Mutations in a minibinder against a Rhodobacterales helix-turn-helix protein

The target was a helix-turn-helix domain-containing protein from Rhodobacterales, possibly a single domain of it. The site was largely helical, mixing nonpolar and charged side chains. All structures and effects described here came from computational prediction and assessment of the interface, not from measurement.

Target sequence: MIADDYRSEQCSLMSLKPDSLLPPDVWQAMRKEAVGHRLALLRRAIGKTPSEMADSLGIERTYWSRFEKGRQGLSDSVAALLTVRYGVTLDFIMLGKWDKLPLDLAEKMRALPPE

Starting binder, 67 residues: MSPEERRAKIRELRQARALFRRVRAARVQYLRETGDAESDEGTQLKWALVLLRQRINEIIAELIAAQ

The starting binder, the initial running best, met the target mainly through its second helix. Each mutant was made from the running best and compared with it.

1. L19V with Q44L was computed to be unfavorable. In helix 1, V19 lost leucine's packing on target L21. In helix 2, L44 still lay against target W27 and M30 but could not make glutamine's hydrogen bonds to target K17 and the W27 backbone.

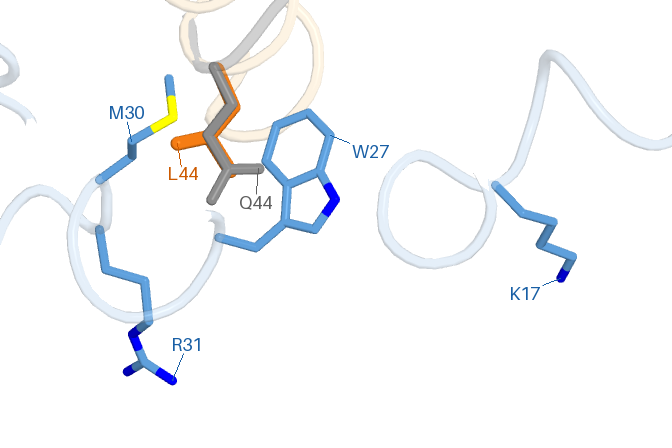
Binder Q44L with target K17, W27, M30 and R31, showing the old side chain in gray, the new in orange and target residues in blue. Dashes in these pictures mark polar contacts in a single prediction; only those that persist from model to model count as bonds in the text.

2. With A26L and A48T, the modelled interface deteriorated. L26 in helix 1 gained packing on target L21, while T48 in helix 2 exchanged target W27 for L22. A branched, polar threonine may have suited this nonpolar patch less than alanine.

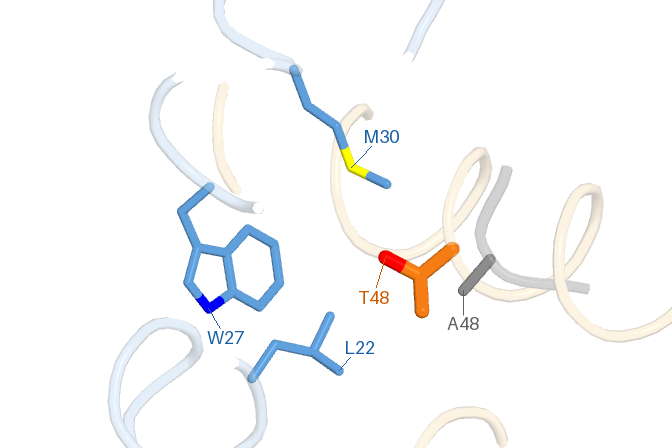
Binder A48T with target L22, W27 and M30.

3. K46L plus L51P was computed to be strongly unfavorable, leaving no reliable binding arrangement. Both sat in helix 2, where K46 had formed a salt bridge with target D76 and L51 had rested on target L90, M94 and L95. Leucine removed the charge, and proline probably disrupted the helix.

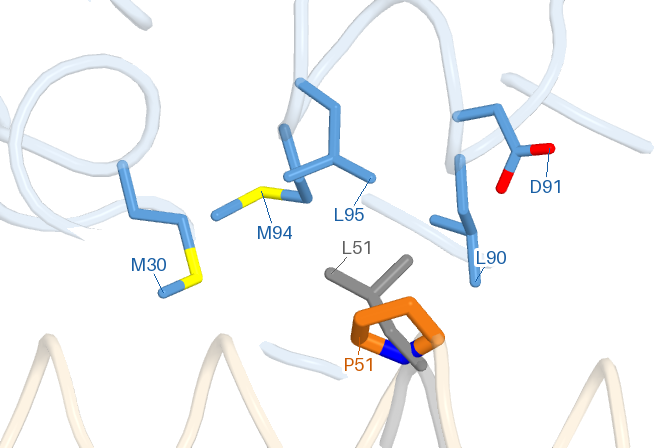
Binder L51P, laid onto the earlier design's pose, with target L90, M94 and L95.

4. A26M, E41Y and L51Y made the modelled interface deteriorate sharply, and the binder's placement became uncertain. A26 and E41 had only grazed the target, so an inferred cause was tyrosine's bulk and hydroxyl on the nonpolar patch beneath binder position 51.

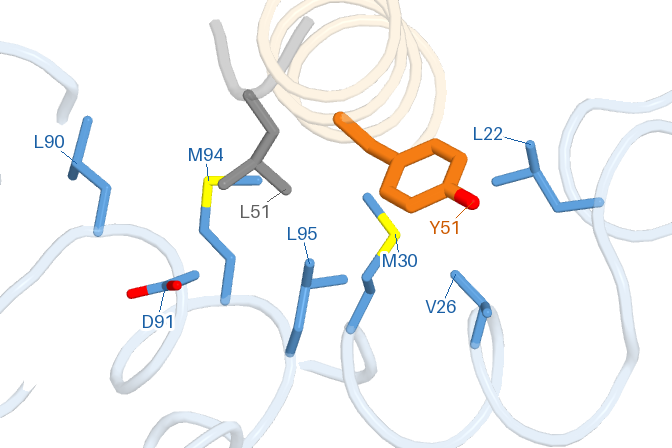
Binder L51Y with target M30, L90, M94 and L95.

5. V23S with A48G was computed to be highly unfavorable, yielding no dependable complex. The pair stripped away nonpolar groups that had contacted target L21 and W27, respectively, and glycine may also have loosened helix 2.

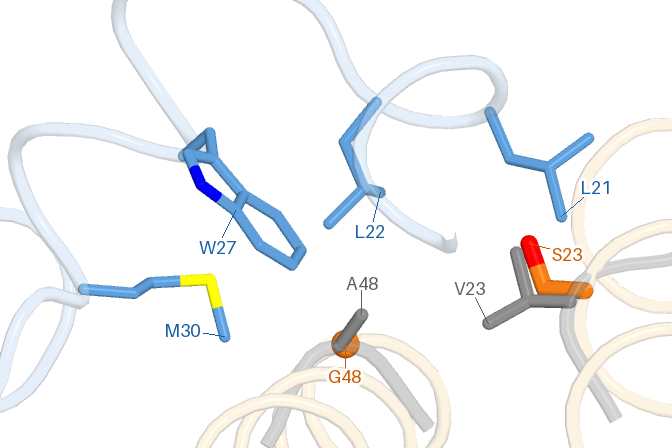
Binder A48G and V23S with target L21, L22, W27 and M30.

6. The modelled interface deteriorated with K46E and Q54E in helix 2. E46 lost the salt bridge to target D76, and E54 the hydrogen bond to target D91. Both partners were acidic, so repulsion was a plausible cause.

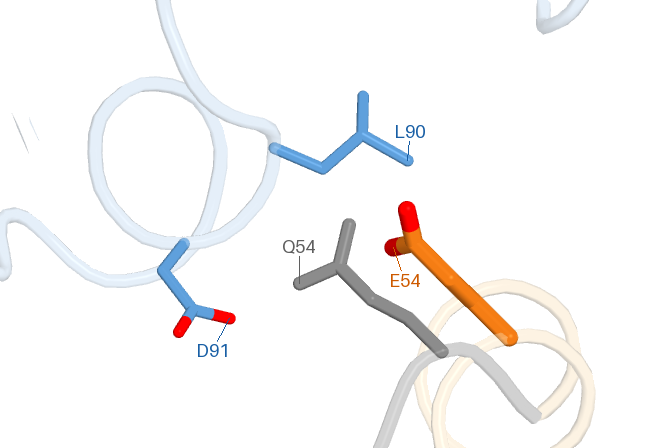
Binder Q54E with target L90 and D91.

7. Y30F together with W47R was computed to be very unfavorable, and no trustworthy docking emerged. Y30 in helix 1 had only brushed target L16, whereas W47 in helix 2 had covered target D76, A79 and M94. A flexible, charged arginine probably could not replace that broad ring.

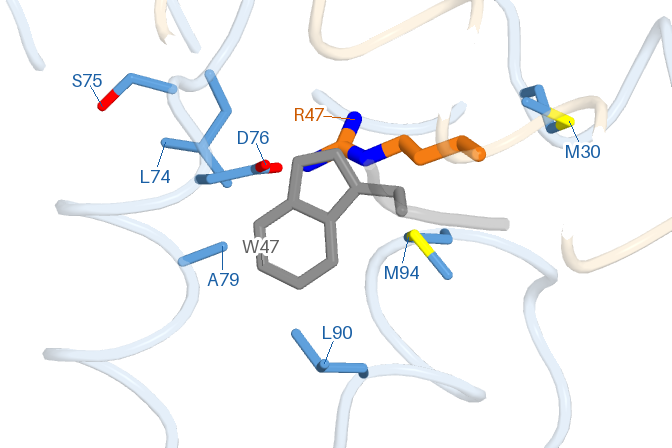
Binder W47R with target D76, A79 and M94.

8. With E38D, S39G and T43D, the modelled interface improved. In the binder's loop, D38 kept a backbone-mediated hydrogen bond with target K32, and G39 remained peripheral. In helix 2, D43 lay against that lysine, whereas threonine had lacked a steady partner. Complementary charge may have helped, although no mutation was isolated. All three were carried forward.

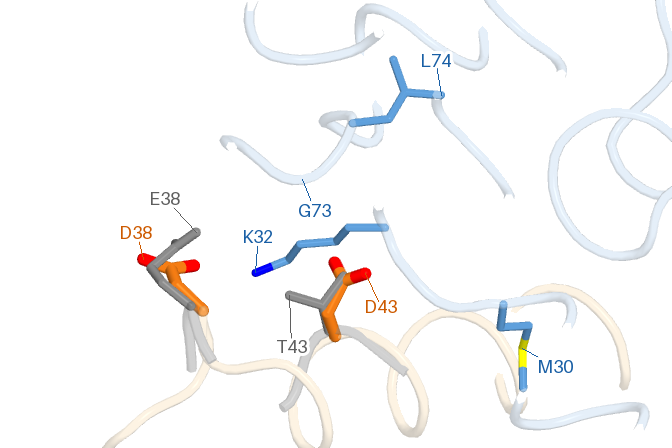
Binder T43D and E38D with target M30, K32, G73 and L74.

9. D43Q and Q54E were computed to be unfavorable. Neutral Q43 left target K32 and only skimmed target G73 and L74, while E54 replaced a hydrogen bond with a like-charge approach to target D91. Binder D40 also traded its salt bridge with target K32 for a backbone hydrogen bond.

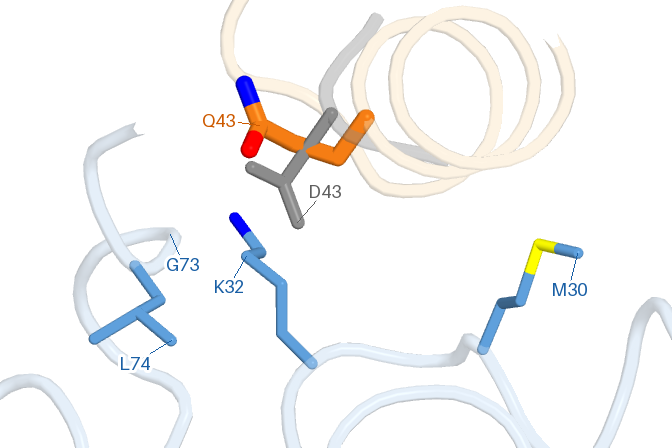
Binder D43Q with target K32, G73 and L74.

10. Under E33F, Q44M and L51G, the modelled interface deteriorated severely, with no credible placement. Binder E33, in helix 1, had lacked a steady contact. Methionine could not reproduce Q44's hydrogen bond to the target W27 backbone, and glycine removed the side chain covering target L90 and L95.

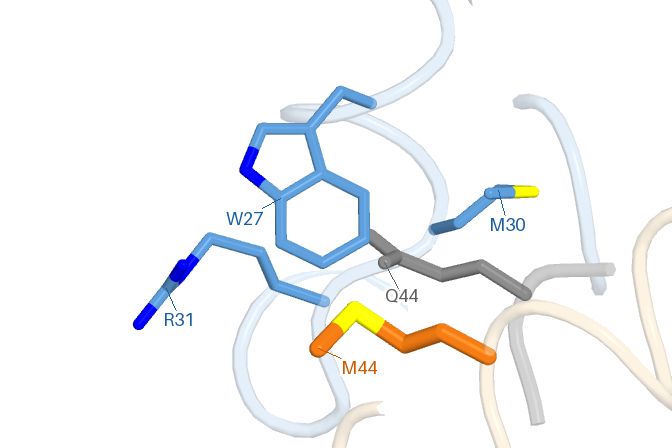
Binder Q44M with target W27, M30 and R31.

11. E41T with D43F was computed to be favorable. T41 gave up contact with target P18, but F43 reached beyond target K32 to V35, G73, L74 and M94, suggesting that a large nonpolar ring suited this pocket. Binder D40 moved its salt bridge from target K32 to R31, and binder Q54 lost its bond to target D91. This mutant became the running best.

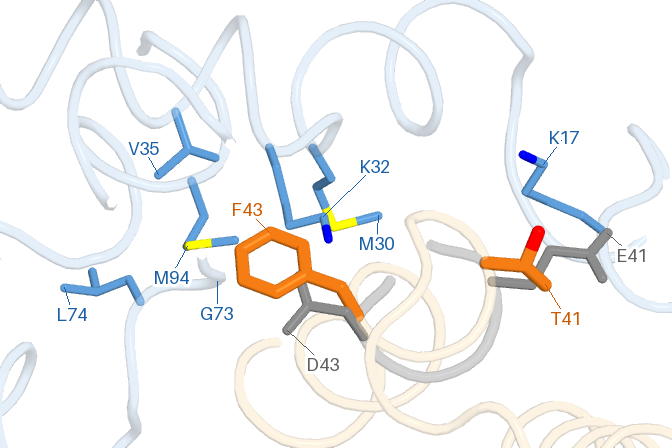
Binder D43F and E41T with target K32, V35, G73, L74 and M94.

12. F43M and E58G caused a large deterioration of the modelled interface. Methionine retained only target G73 from the ring's pocket, and G58, farther along helix 2, lost the salt bridge to target K100. Binder W47 also lost its packing on target L90 and its hydrogen bond to the target L74 backbone.

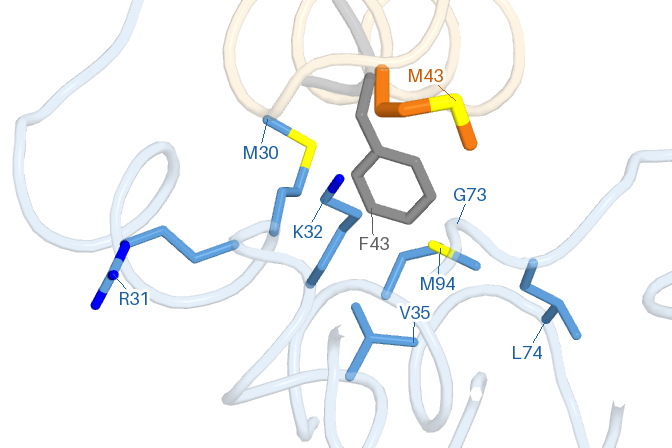
Binder F43M with target K32, V35, G73, L74 and M94.

13. The combination E33Q, F43Y and E58K was computed to be unfavorable. Q33 stayed marginal. Y43 kept most of the pocket and hydrogen-bonded to the target L74 backbone, but lost target V35. K58 faced target K100 with like charge, and binder D40 lost its salt bridge to target R31, so tyrosine's own effect remained unresolved.

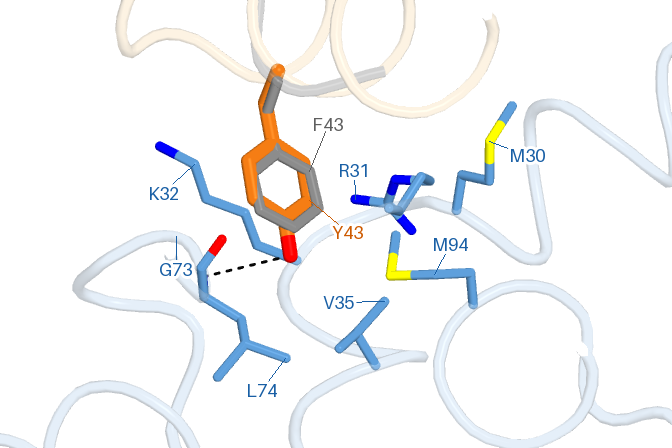
Binder F43Y with target K32, V35, G73, L74 and M94.

14. Y30I and E33K left the modelled interface essentially unchanged. In helix 1, I30 gained packing on target L16 and K33 a hydrogen bond to target S15. Binder D40's lost contacts with target R31 and K32 may have offset these gains. Neither mutation was kept.

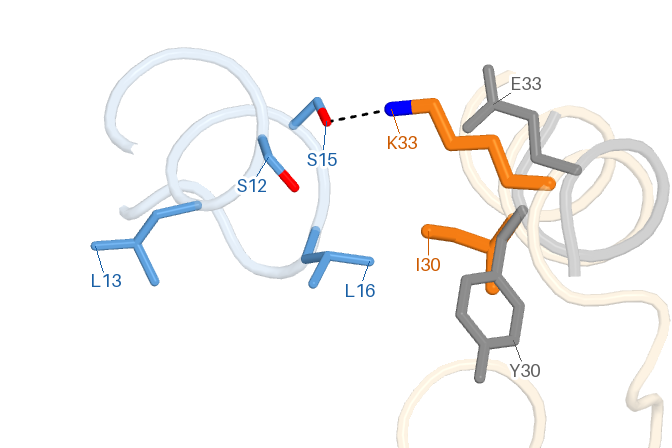
Binder E33K and Y30I with target S12, L13, S15 and L16.

15. With R17I and Q44R, the modelled interface improved. Binder position 17, in helix 1, had no steady target contact before or after. R44 preserved glutamine's packing on target W27 and M30 and its hydrogen bond to the W27 backbone, and extended along target R31. Binder T41 also gained target W27. The added packing may have outweighed the like charge of target R31 and the loss of its salt bridge with binder D40. Both mutations entered the running best.

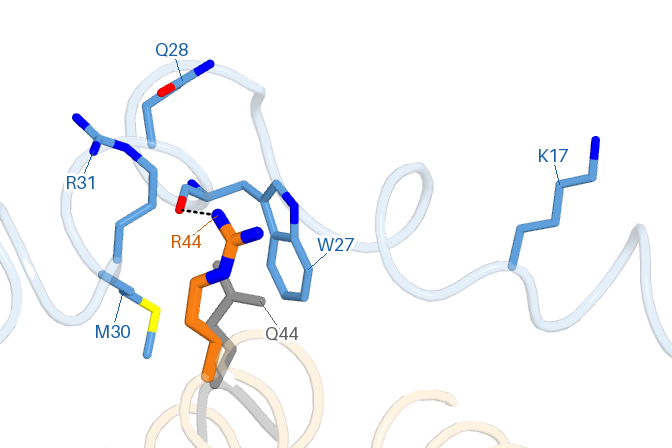
Binder Q44R with target W27, M30 and R31.

16. A26K, L45E and W47F were computed to be markedly unfavorable. K26 shifted from target L16 to L21. In helix 2, E45 lost target P18 and put a charge against target W27. F47 retained much of tryptophan's packing but lost target L90 and, lacking a ring NH, the hydrogen bond to the target L74 backbone. Binder K46's salt bridge to target D76 also disappeared.

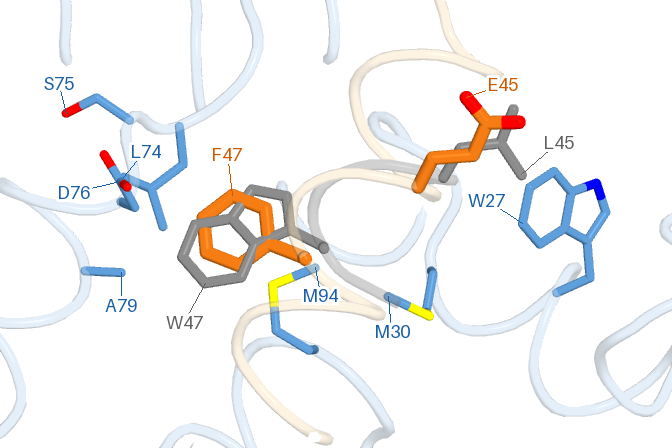
Binder W47F and L45E with target W27, L74, D76, A79 and M94.

17. The modelled interface deteriorated greatly with A48F and L51R. F48 gained packing on target L22, V26 and M30, and R51 formed a salt bridge with target D91 but abandoned target L90, M94 and L95. Helix 1 lost contacts with target L16, L21 and L22, suggesting that the bulkier side chains displaced it.

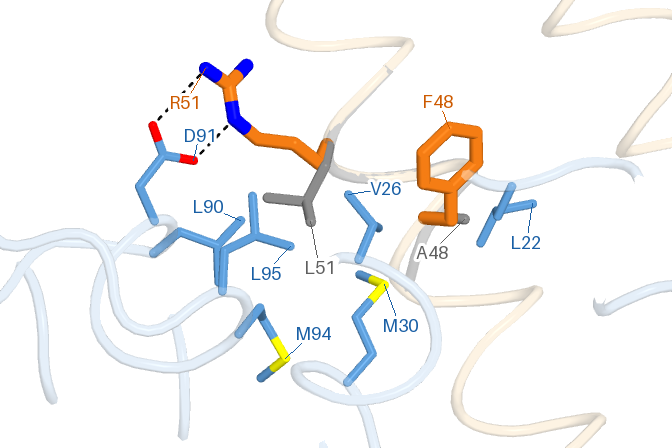
Binder L51R and A48F with target L22, V26, M30, D91 and M94.

The overall best was mutant 15, carrying R17I, E38D, S39G, E41T, T43F and Q44R. Its interface was confidently predicted and computed to be far more favorable than the starting one.

Final binder: MSPEERRAKIRELRQAIALFRRVRAARVQYLRETGDADGDTGFRLKWALVLLRQRINEIIAELIAAQ

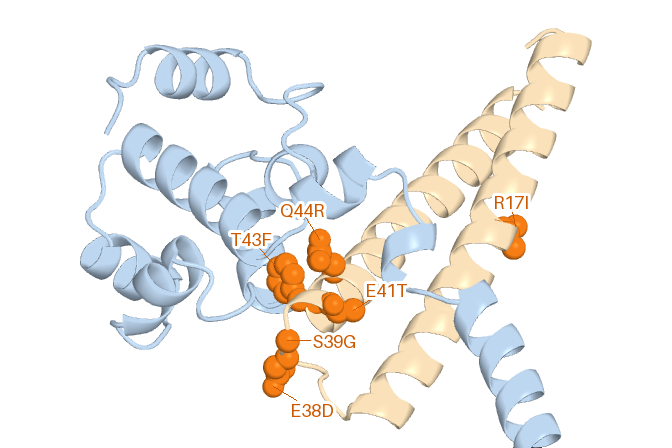
The final complex, with the target pale blue, the binder pale orange and side chains differing from the start as orange spheres.

Because mutations always came in groups, individual preferences remained inferences. The predictions favored an interface carried by binder helix 2: phenylalanine at 43 in the pocket around target V35, L74 and M94; tryptophan at 47, offering both a broad ring and a hydrogen-bond donor; and leucine at 51 on target L90, M94 and L95. Position 44 suited a long donor, arginine or glutamine, able to reach the target W27 backbone. Nonpolar binder L19, V23 and L45 covered target L21, L22, P18 and W27, while position 48 fared best as alanine.

Around this core, the predictions favored lysine at binder position 46 opposite target D76, and acidic residues at 38, 40 and 58 toward the target's basic side chains. They argued against acids facing target D76 or D91, proline or glycine within helix 2, and exchanging the nonpolar packing at binder positions 45, 47 or 51 for charge.